# Mutating a minibinder against arsenate reductase

The starting design was a helical minibinder of 94 residues, modelled with its third and fourth helices against an arsenate reductase from Salinivirgaceae. All structures and binding effects described here came from computation, not experiment.

Target: MATTVLILSDKNETRSLILEGWLKYYAKSDAEITSAGLESGKLNLIAAKAMMEAVIDITKYKSKALDSLENDNFDHIITLTEEAHKLTLNKFPKAQIHHKPTLHPLNENDEDMEKLKKHRKTVNELEEYAMEFTHKHIRKLI

Starting binder: MSVEERIEELIRRLRERVRDDESPEAEEAYEILFNELVRVVEEGVISVEEFGDIVRKVLYWLRHGRTFGLSERQVEGFMEFLAEEAMAFLRANQ

Structure prediction before any mutation:
């Protein structure tokens, strides 16, 4: 039986999709990884480009709202924003809740290269988190 | 010899040949490394999944300062080359 993990952010467009990609990679078949937002949105293509630079293809990932999920029974929930975290405190009594506040990397006023640089920073930050989370809770990494 | 040890030895040998990130030897060295990884998959020594894992580990090392003696410009060039070619290979072999 695989460990079940929900990743929750505000819109499931950028940070939660990046972390889904990393957790799926590091956890392999030992976990079922789902991401969602408080609202649904659309995959951020800059995030997809930054993940592609690490040879992780998230271009087929779908943005989902939490309300659209049929299963609400998760072993772990990772919250990436304060609003997502507040929601989970009273709604998921069986899950172990992990709060990883993560800055939103997209500023529409940034030039394209600066946008990509900020997304790369987020990609790297969430890779380290995914490695640590996987090692502690899902499977030992060597 | 593990696949990782083979890759480290290949990188070491390529480092001895590469003097400048703008030289033809640098691009040739990147191609040699990538072709060796592909050949190992095609010979059945490693799986396509293992190929992807090795490439991602090399990219991780390069991003975190483990340059294997390559200059900063060589690291940037190698990372870009490796990511593009590996993604193309993985998509073609799914």
């Amino acid at each position: 039986m695989a460990t079940t993990v929900l990743i929750l952010s505000d819109k499931n467009e950028t940070r939660s999709l990046i972390l889904e990609g990393w957790l799926k990679y590091y956890a392999k078949s030992d976990a079922e990884i789902t991401s969602a937002g408080l609202e649904s949105g659309k995959l951020n293509l800059i995030a997809a480009k930054a993940m592609m630079e690490a040879v992780i293809d998230i271009t087929k990932y779908k943005s989902k709202a939490l309300d659209s999920l049929e299963n609400d029974n998760f072993d772990h929930i990772i919250t990436l924003t304060e609003e997502a975290h507040k929601l989970t405190l009273n709604k998921f009594p069986k899950a172990q809740i992990h709060h990883k506040p993560t800055l939103h990397p997209l500023n529409e006023n940034d030039e394209d290269m600066e946008k990509l640089k900020k997304h790369r920073k987020t990609v790297n930050e969430l890779e380290e988190y995914a490695m640590e989370f996987t090692h502690k809770h899902i499977r030992k990494l060597i | 010899m593990s696949v990782e040890e083979r890759i480290e030895e290949l990188i070491r040998r390529l480092r001895e040949r590469v003097r400048d990130d703008e030289s033809p030897e640098a691009e040739e060295a990147y191609e040699i490394l990538f072709n060796e990884l592909v050949r190992v998959v095609e010979e059945g020594v490693i799986s396509v999944e293992e190929f992807g894992d090795i490439v991602r580990k090399v990219l991780y090392w390069l991003r975190h300062g483990r340059t294997f003696g390559l200059s900063e410009r060589q690291v940037e060039g190698f990372m870009e080359f490796l990511a593009e070619e590996a993604m193309a290979f993985l998509r073609a072999n799914q």

Along helix 3, binder E49 and D53 formed salt bridges with target K28, and D53 hydrogen-bonded to target Y25. Binder R56 lay against target Y25, V55 and I56, while Y60, R63 and H64 faced the target helix carrying E127 and E128. On helix 4, binder A83 met target E53, M87 covered target M52, V55 and D57, and R91 paired with that same D57.

This design was the first baseline, the best so far against which a variant was compared.

## Round 1: Y60V + A86T

In silico, the Y60V + A86T variant's affinity fell far below the baseline, and no reliable pose emerged. Binder Y60 had rested on target E127, E128 and M131, hydrogen-bonding to E128. Valine lacks that reach and the hydroxyl, a plausible cause, although binder A86, near target V55, changed too.

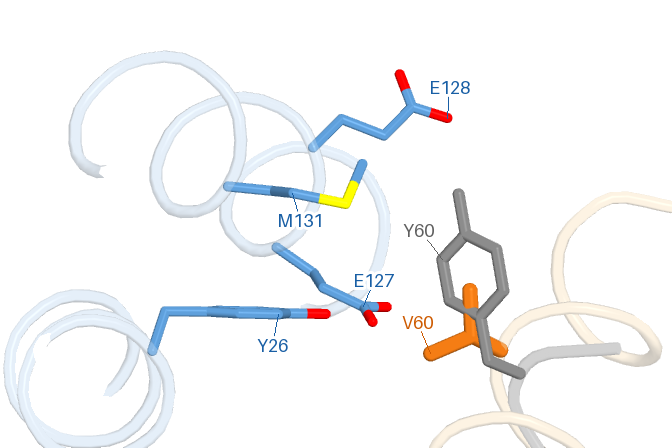
Y60V near target E127, E128 and M131, with the old side chain gray, the new one orange and target residues blue. Throughout, dashed lines are the polar contacts of just the one model drawn; a bond that most other predictions lack is treated as absent in the text.

## Round 2: L59I + A83K + R91Y

L59I + A83K + R91Y severely impaired predicted binding, leaving the placement uncertain. Binder L59 had only grazed the target. Lysine may have crowded the spot where A83 met target E53, and tyrosine could not replace R91's salt bridge to target D57.

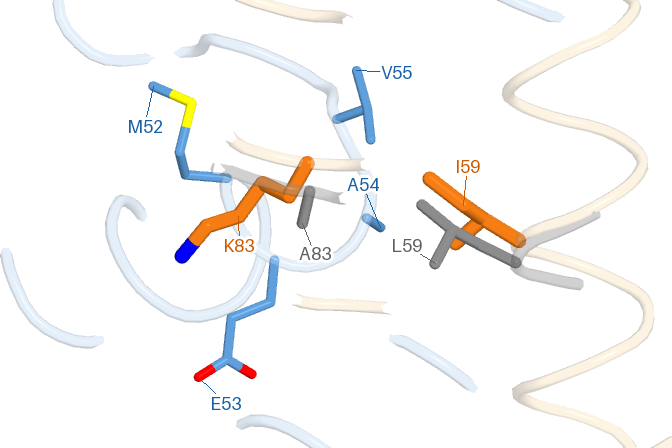
A83K and L59I beside target M52, E53, A54 and V55.

## Round 3: R56V + A83D + R91K

Predicted affinity for R56V + A83D + R91K was badly compromised, with no dependable pose. Valine could not supply binder R56's hydrogen bond to the target V55 backbone, and aspartate at 83 may have repelled target E53. R91K at least preserved its charge.

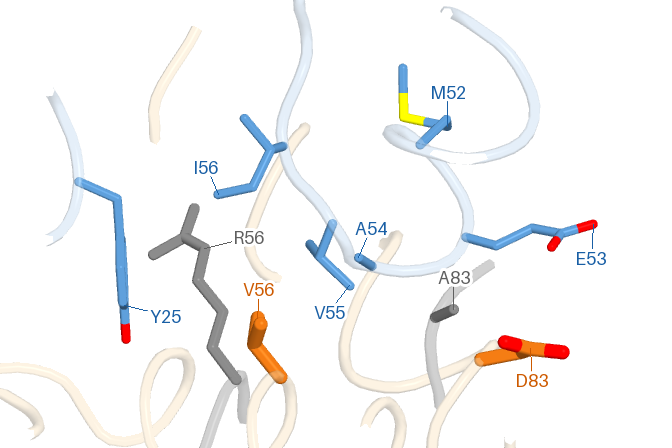
R56V and A83D with target Y25, E53, V55 and I56.

## Round 4: E49D + D53Q + Y60A

The E49D + D53Q + Y60A variant's computed affinity declined steeply, and its position was unresolved. Of the two binder acids holding target K28, one was shortened and the other neutralized, while Y60 lost its ring. Any of these could have contributed.

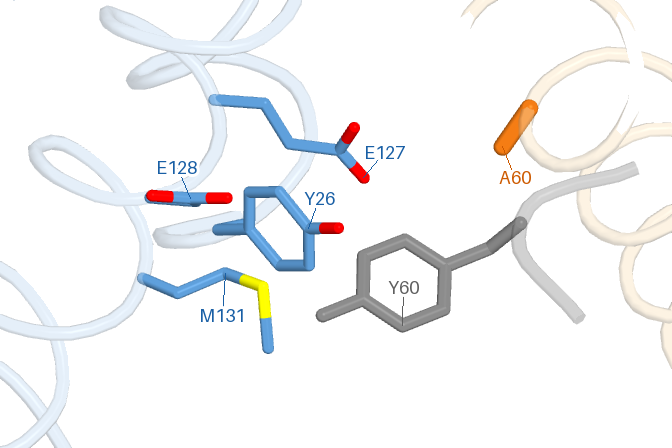
Y60A facing target E127, E128 and M131.

## Round 5: L59M + L90R

L59M + L90R greatly weakened modelled binding and gave no trustworthy pose. Both binder leucines had merely brushed the target around V55, so their contacts did not explain the loss. They may have supported the binder's own fold.

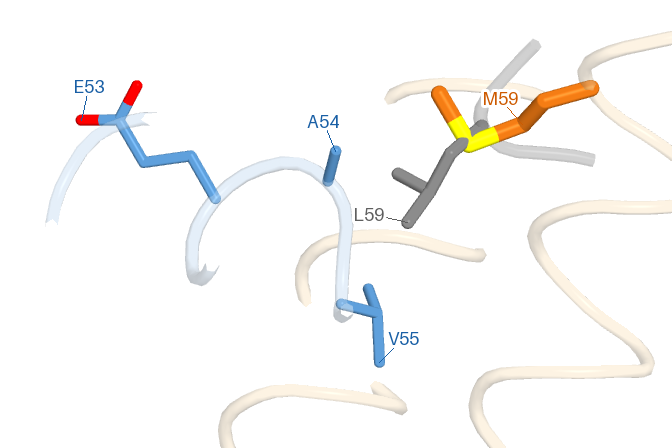
L59M next to target E53, A54 and V55.

## Round 6: A83I + L90A + R91Q

Expected affinity for A83I + L90A + R91Q was much reduced, and the complex was poorly defined. The binder gained branched bulk beside target E53, shed a leucine near target V55 and lost the charge that paired with target D57.

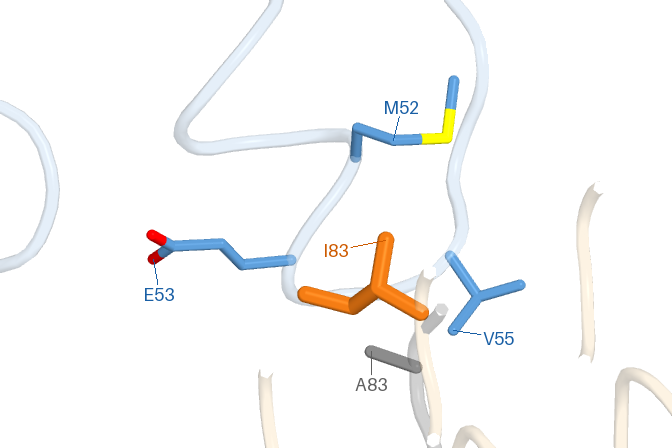
A83I near target M52, E53 and V55.

## Round 7: Y60E + R91L

In silico, Y60E + R91L bound far less well than the baseline, and in a different pose. Binder E60 left the tyrosine's site by target E127 and E128, perhaps repelled by those acids, and just skimmed target V55. Binder L91 rested on target L45, with the D57 salt bridge gone.

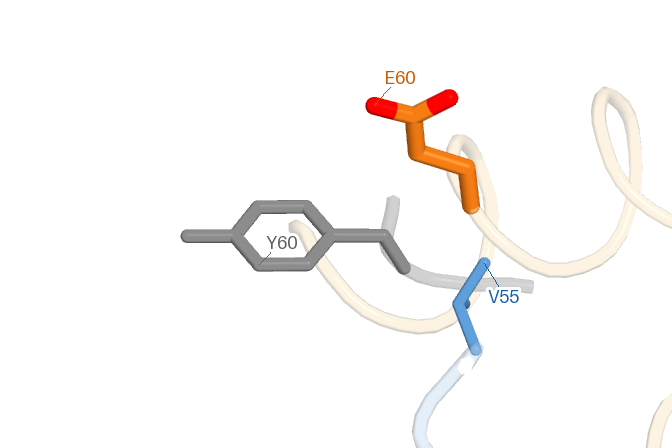
Y60E near target V55, with the old binder overlaid on the new pose.

## Round 8: R56M + R63T + R91V

R56M + R63T + R91V sharply impaired predicted binding, and no convincing pose remained. Removing these binder arginines took away the groups that bonded to the target's V55 backbone, E127 and D57. Their separate costs could not be told apart.

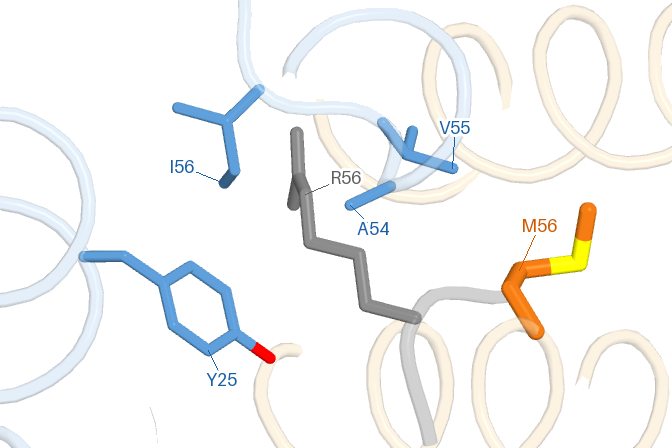
R56M among target Y25, A54, V55 and I56.

## Round 9: V55F + R56M + L59I

Computed affinity for V55F + R56M + L59I was heavily compromised, with the placement in doubt. Binder V55 and L59 had been marginal contacts. Methionine could mimic R56's greasy stem but not its hydrogen-bonding tip, which may have mattered, as might the added phenylalanine bulk.

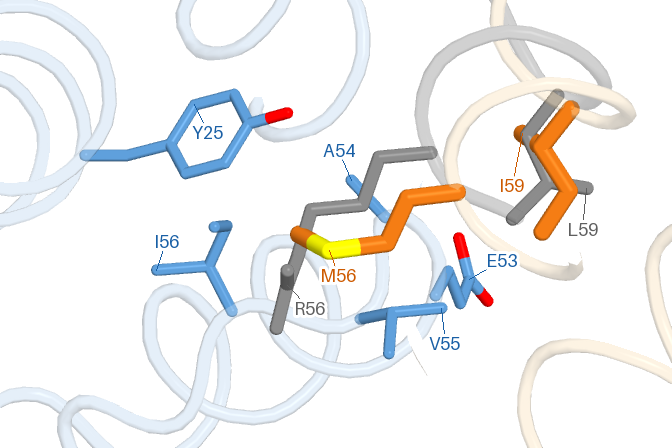
R56M and L59I near target Y25, V55 and I56, overlaid on the earlier design's pose.

## Round 10: E22P + E25S

The E22P + E25S variant's modelled affinity was on par with the baseline, and the mutations were not kept. Both sat in a binder loop with no lasting target contact before or after, which probably explains the tolerance.

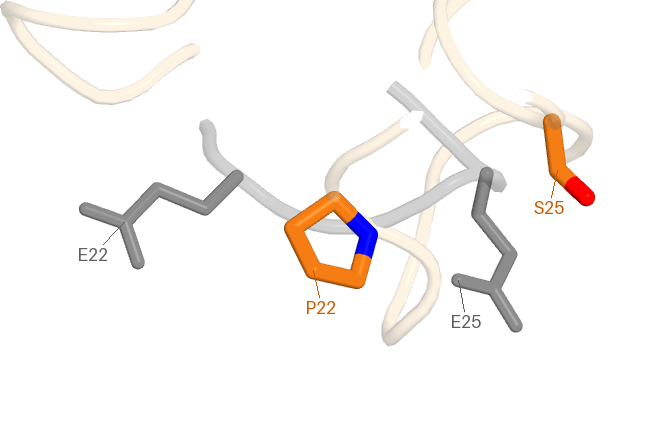
E22P and E25S, with no target residue close enough to draw.

## Round 11: D53L + A86Q

D53L + A86Q strongly impaired computed binding and left no settled pose. Leucine could reproduce neither binder D53's hydrogen bond to target Y25 nor its salt bridge to K28. Glutamine also added bulk near target V55.

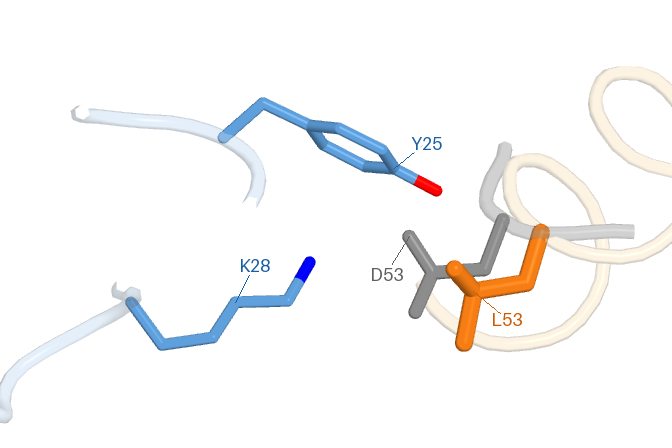
D53L by target Y25 and K28, overlaid on the earlier design's pose.

## Round 12: D53E + R63Y

Predicted affinity for D53E + R63Y was far lower, with no reliable placement. Binder position 53 stayed acidic but grew longer, possibly misaligning it with target Y25 and K28. Tyrosine at 63 gave up the charge that had matched target E127.

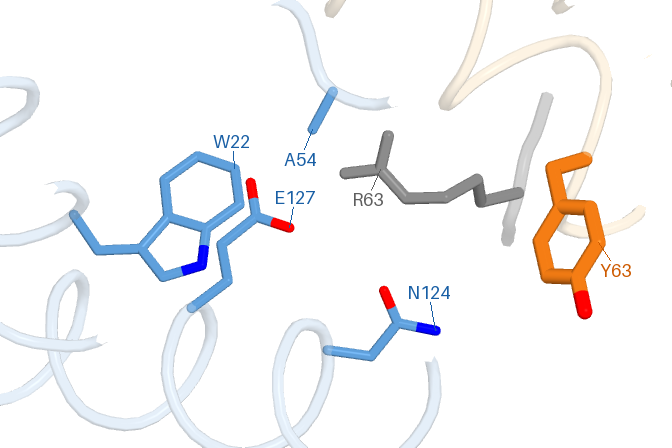
R63Y near target W22, N124 and E127, overlaid on the earlier design's pose.

## Round 13: L59Q + R91F

In silico, the L59Q + R91F variant's affinity dropped far below the baseline, and the pose shifted. Binder Q59 gained a hydrogen bond to the target E53 backbone, and R56 found target W22 and the A54 backbone. But F91 made no persistent contact, binder D53 lost target K28, and Y60 slipped off target E127. The new contacts apparently could not repay those losses.

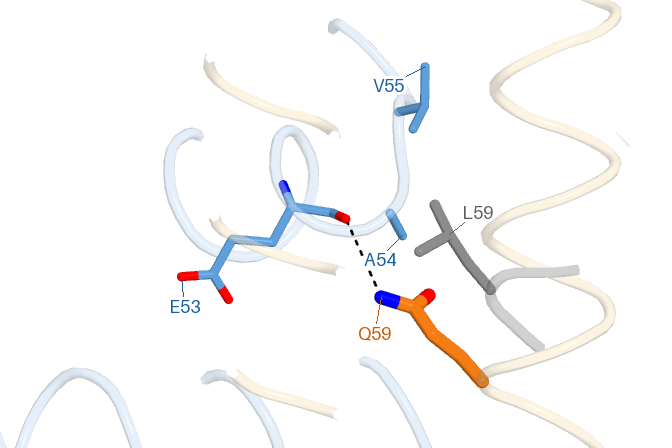
L59Q alongside target E53, A54 and V55.

## Round 14: E49D + D53L

E49D + D53L greatly impaired expected binding, and the pose was indeterminate. Both mutations altered the binder's partners for target K28, shortening one and making the other nonpolar. As in round 4, this suggested that the acid pair mattered.

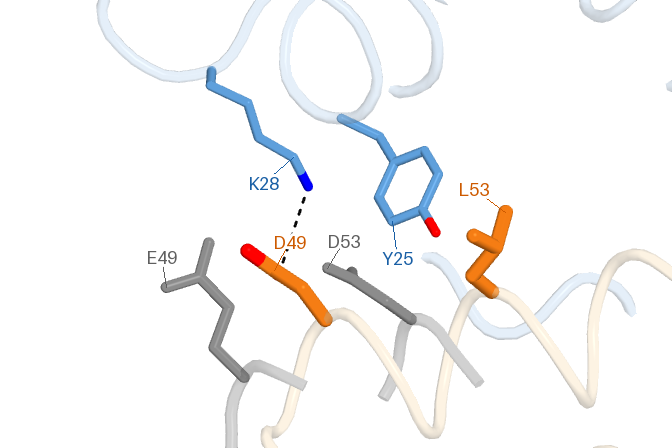
D53L and E49D opposite target Y25 and K28.

## Round 15: Y60P + H64E + M87N

Modelled affinity for Y60P + H64E + M87N was severely compromised, with no credible pose. Proline risked kinking binder helix 3, and glutamate put a negative charge by target E128. Asparagine was shorter and more polar than the methionine that had covered target M52 and V55.

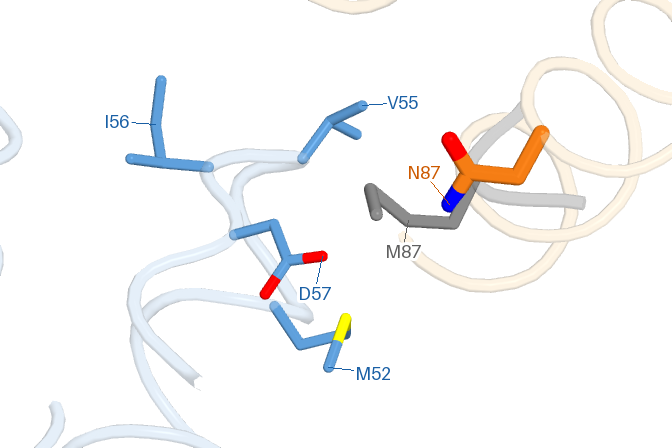
M87N by target M52, V55 and D57, overlaid on the earlier design's pose.

## Round 16: H64R + A83S

In silico, the H64R + A83S variant's affinity improved over the baseline. Binder H64 had hydrogen-bonded to target E128. R64 formed salt bridges with both E127 and E128, lay against target N124 and hydrogen-bonded to its backbone. Neighboring R63 gained contacts with target W22 and A54, plus a bond from its own backbone to N124. Binder S83 still met target E53.

A long, positive side chain plausibly suited this acidic patch, though neither mutation was tested alone. Both entered the new baseline.

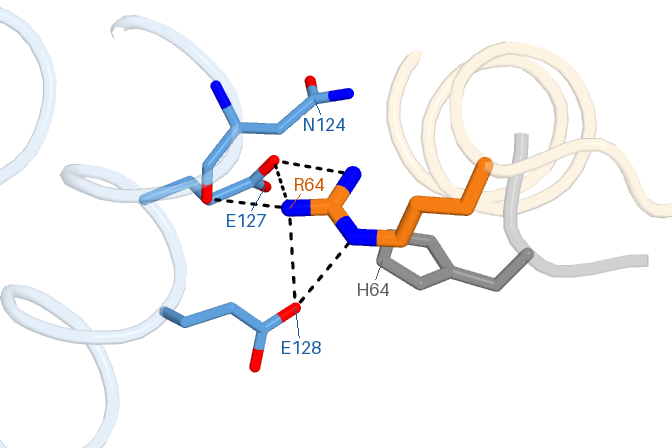
H64R with target N124, E127 and E128.

## Round 17: E25D + V40L + V75A

E25D + V40L + V75A improved predicted binding, and all three were carried forward. These binder positions, in a loop, helix 2 and helix 4, had no consistent target contact before or after. Binder R91 picked up target M52, while R63's backbone bond to target N124 disappeared. The contacts did not readily explain the gain.

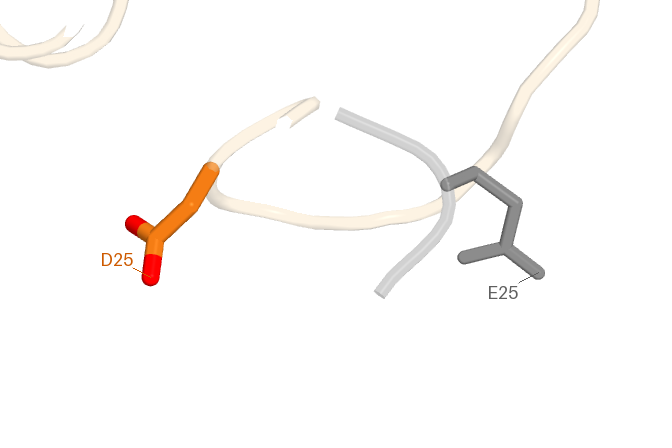
E25D, with the old binder overlaid on the new pose and no target residue close enough to draw.

## Round 18: Y60V + R91I

Computed affinity for Y60V + R91I was far below the updated baseline. Binder V60 touched target W22 and E127 but lacked the tyrosine's hydrogen bond to E128, and I91 held neither target M52 nor D57. Binder E49, R56 and R63 also lost target K28, I56 and W22, respectively, suggesting a broadly loosened interface.

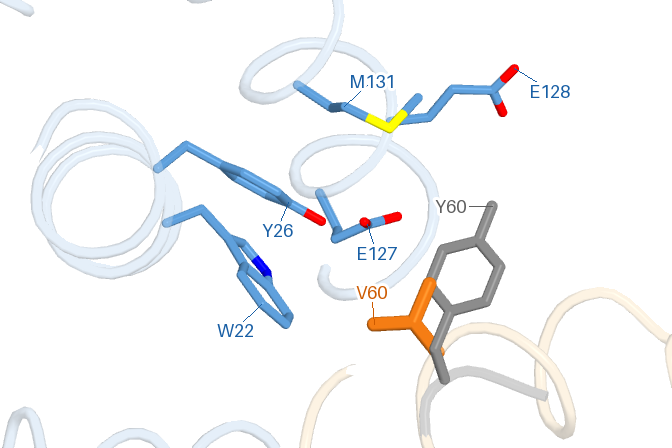
Y60V amid target W22, E127, E128 and M131.

## Round 19: Y60G + R63Y + L90Y

The Y60G + R63Y + L90Y variant's predicted affinity declined drastically, leaving no firm pose. Glycine removed the binder's ring from target E127 and E128, and tyrosine at 63 forfeited the E127 salt bridge. Binder L90, only lightly touching target V55, became bulkier.

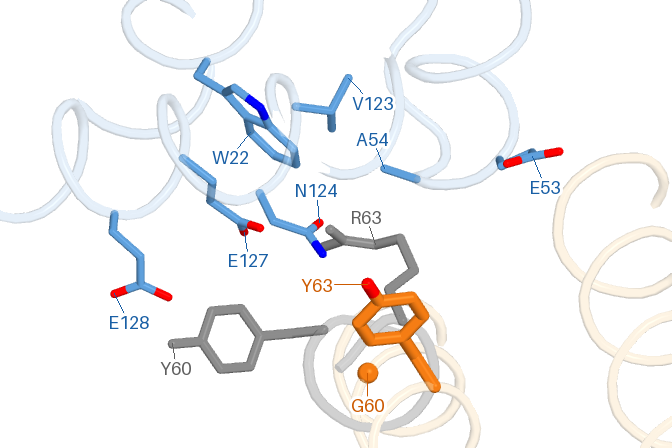
R63Y and Y60G near target W22, N124, E127 and E128, overlaid on the earlier design's pose.

## The final design

The best design came from round 17 and carried E25D + V40L + H64R + V75A + A83S. It had a confidently modelled interface and was predicted to bind better than the start.

Final binder: MSVEERIEELIRRLRERVRDDESPDAEEAYEILFNELVRLVEEGVISVEEFGDIVRKVLYWLRRGRTFGLSERQAEGFMEFLSEEAMAFLRANQ

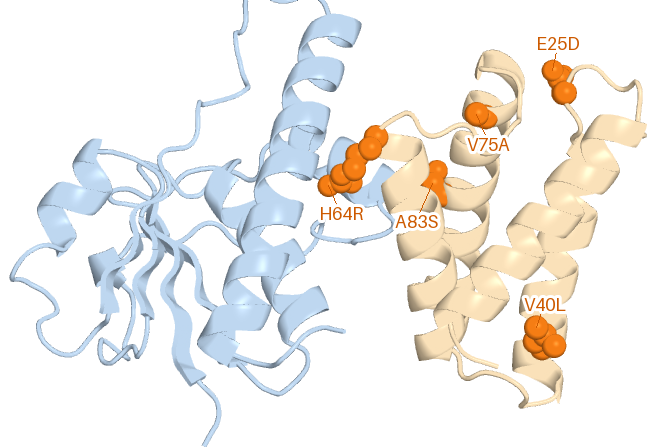
The final complex, with the target pale blue, the binder pale orange and side chains that differ from the start as orange spheres.

## What this target wants

The predictions favored positive, hydrogen-bonding side chains opposite target N124, E127 and E128: arginines at binder positions 63 and 64, with tyrosine at 60. At the other end of helix 3, they favored the acids E49 and D53 opposite target K28.

Around the target's V55 loop, the preferred binder had R56 to reach the backbone, M87 for nonpolar contact and R91 to pair with target D57. A small residue, alanine or serine, suited binder position 83.

The predictions argued against putting acids opposite the target's acidic residues, removing Y60's ring or trading away salt bridges. Variants altering the lightly contacting binder L59, A86 or L90 also fared poorly. Because every round combined mutations, these preferences remain inferences about individual positions.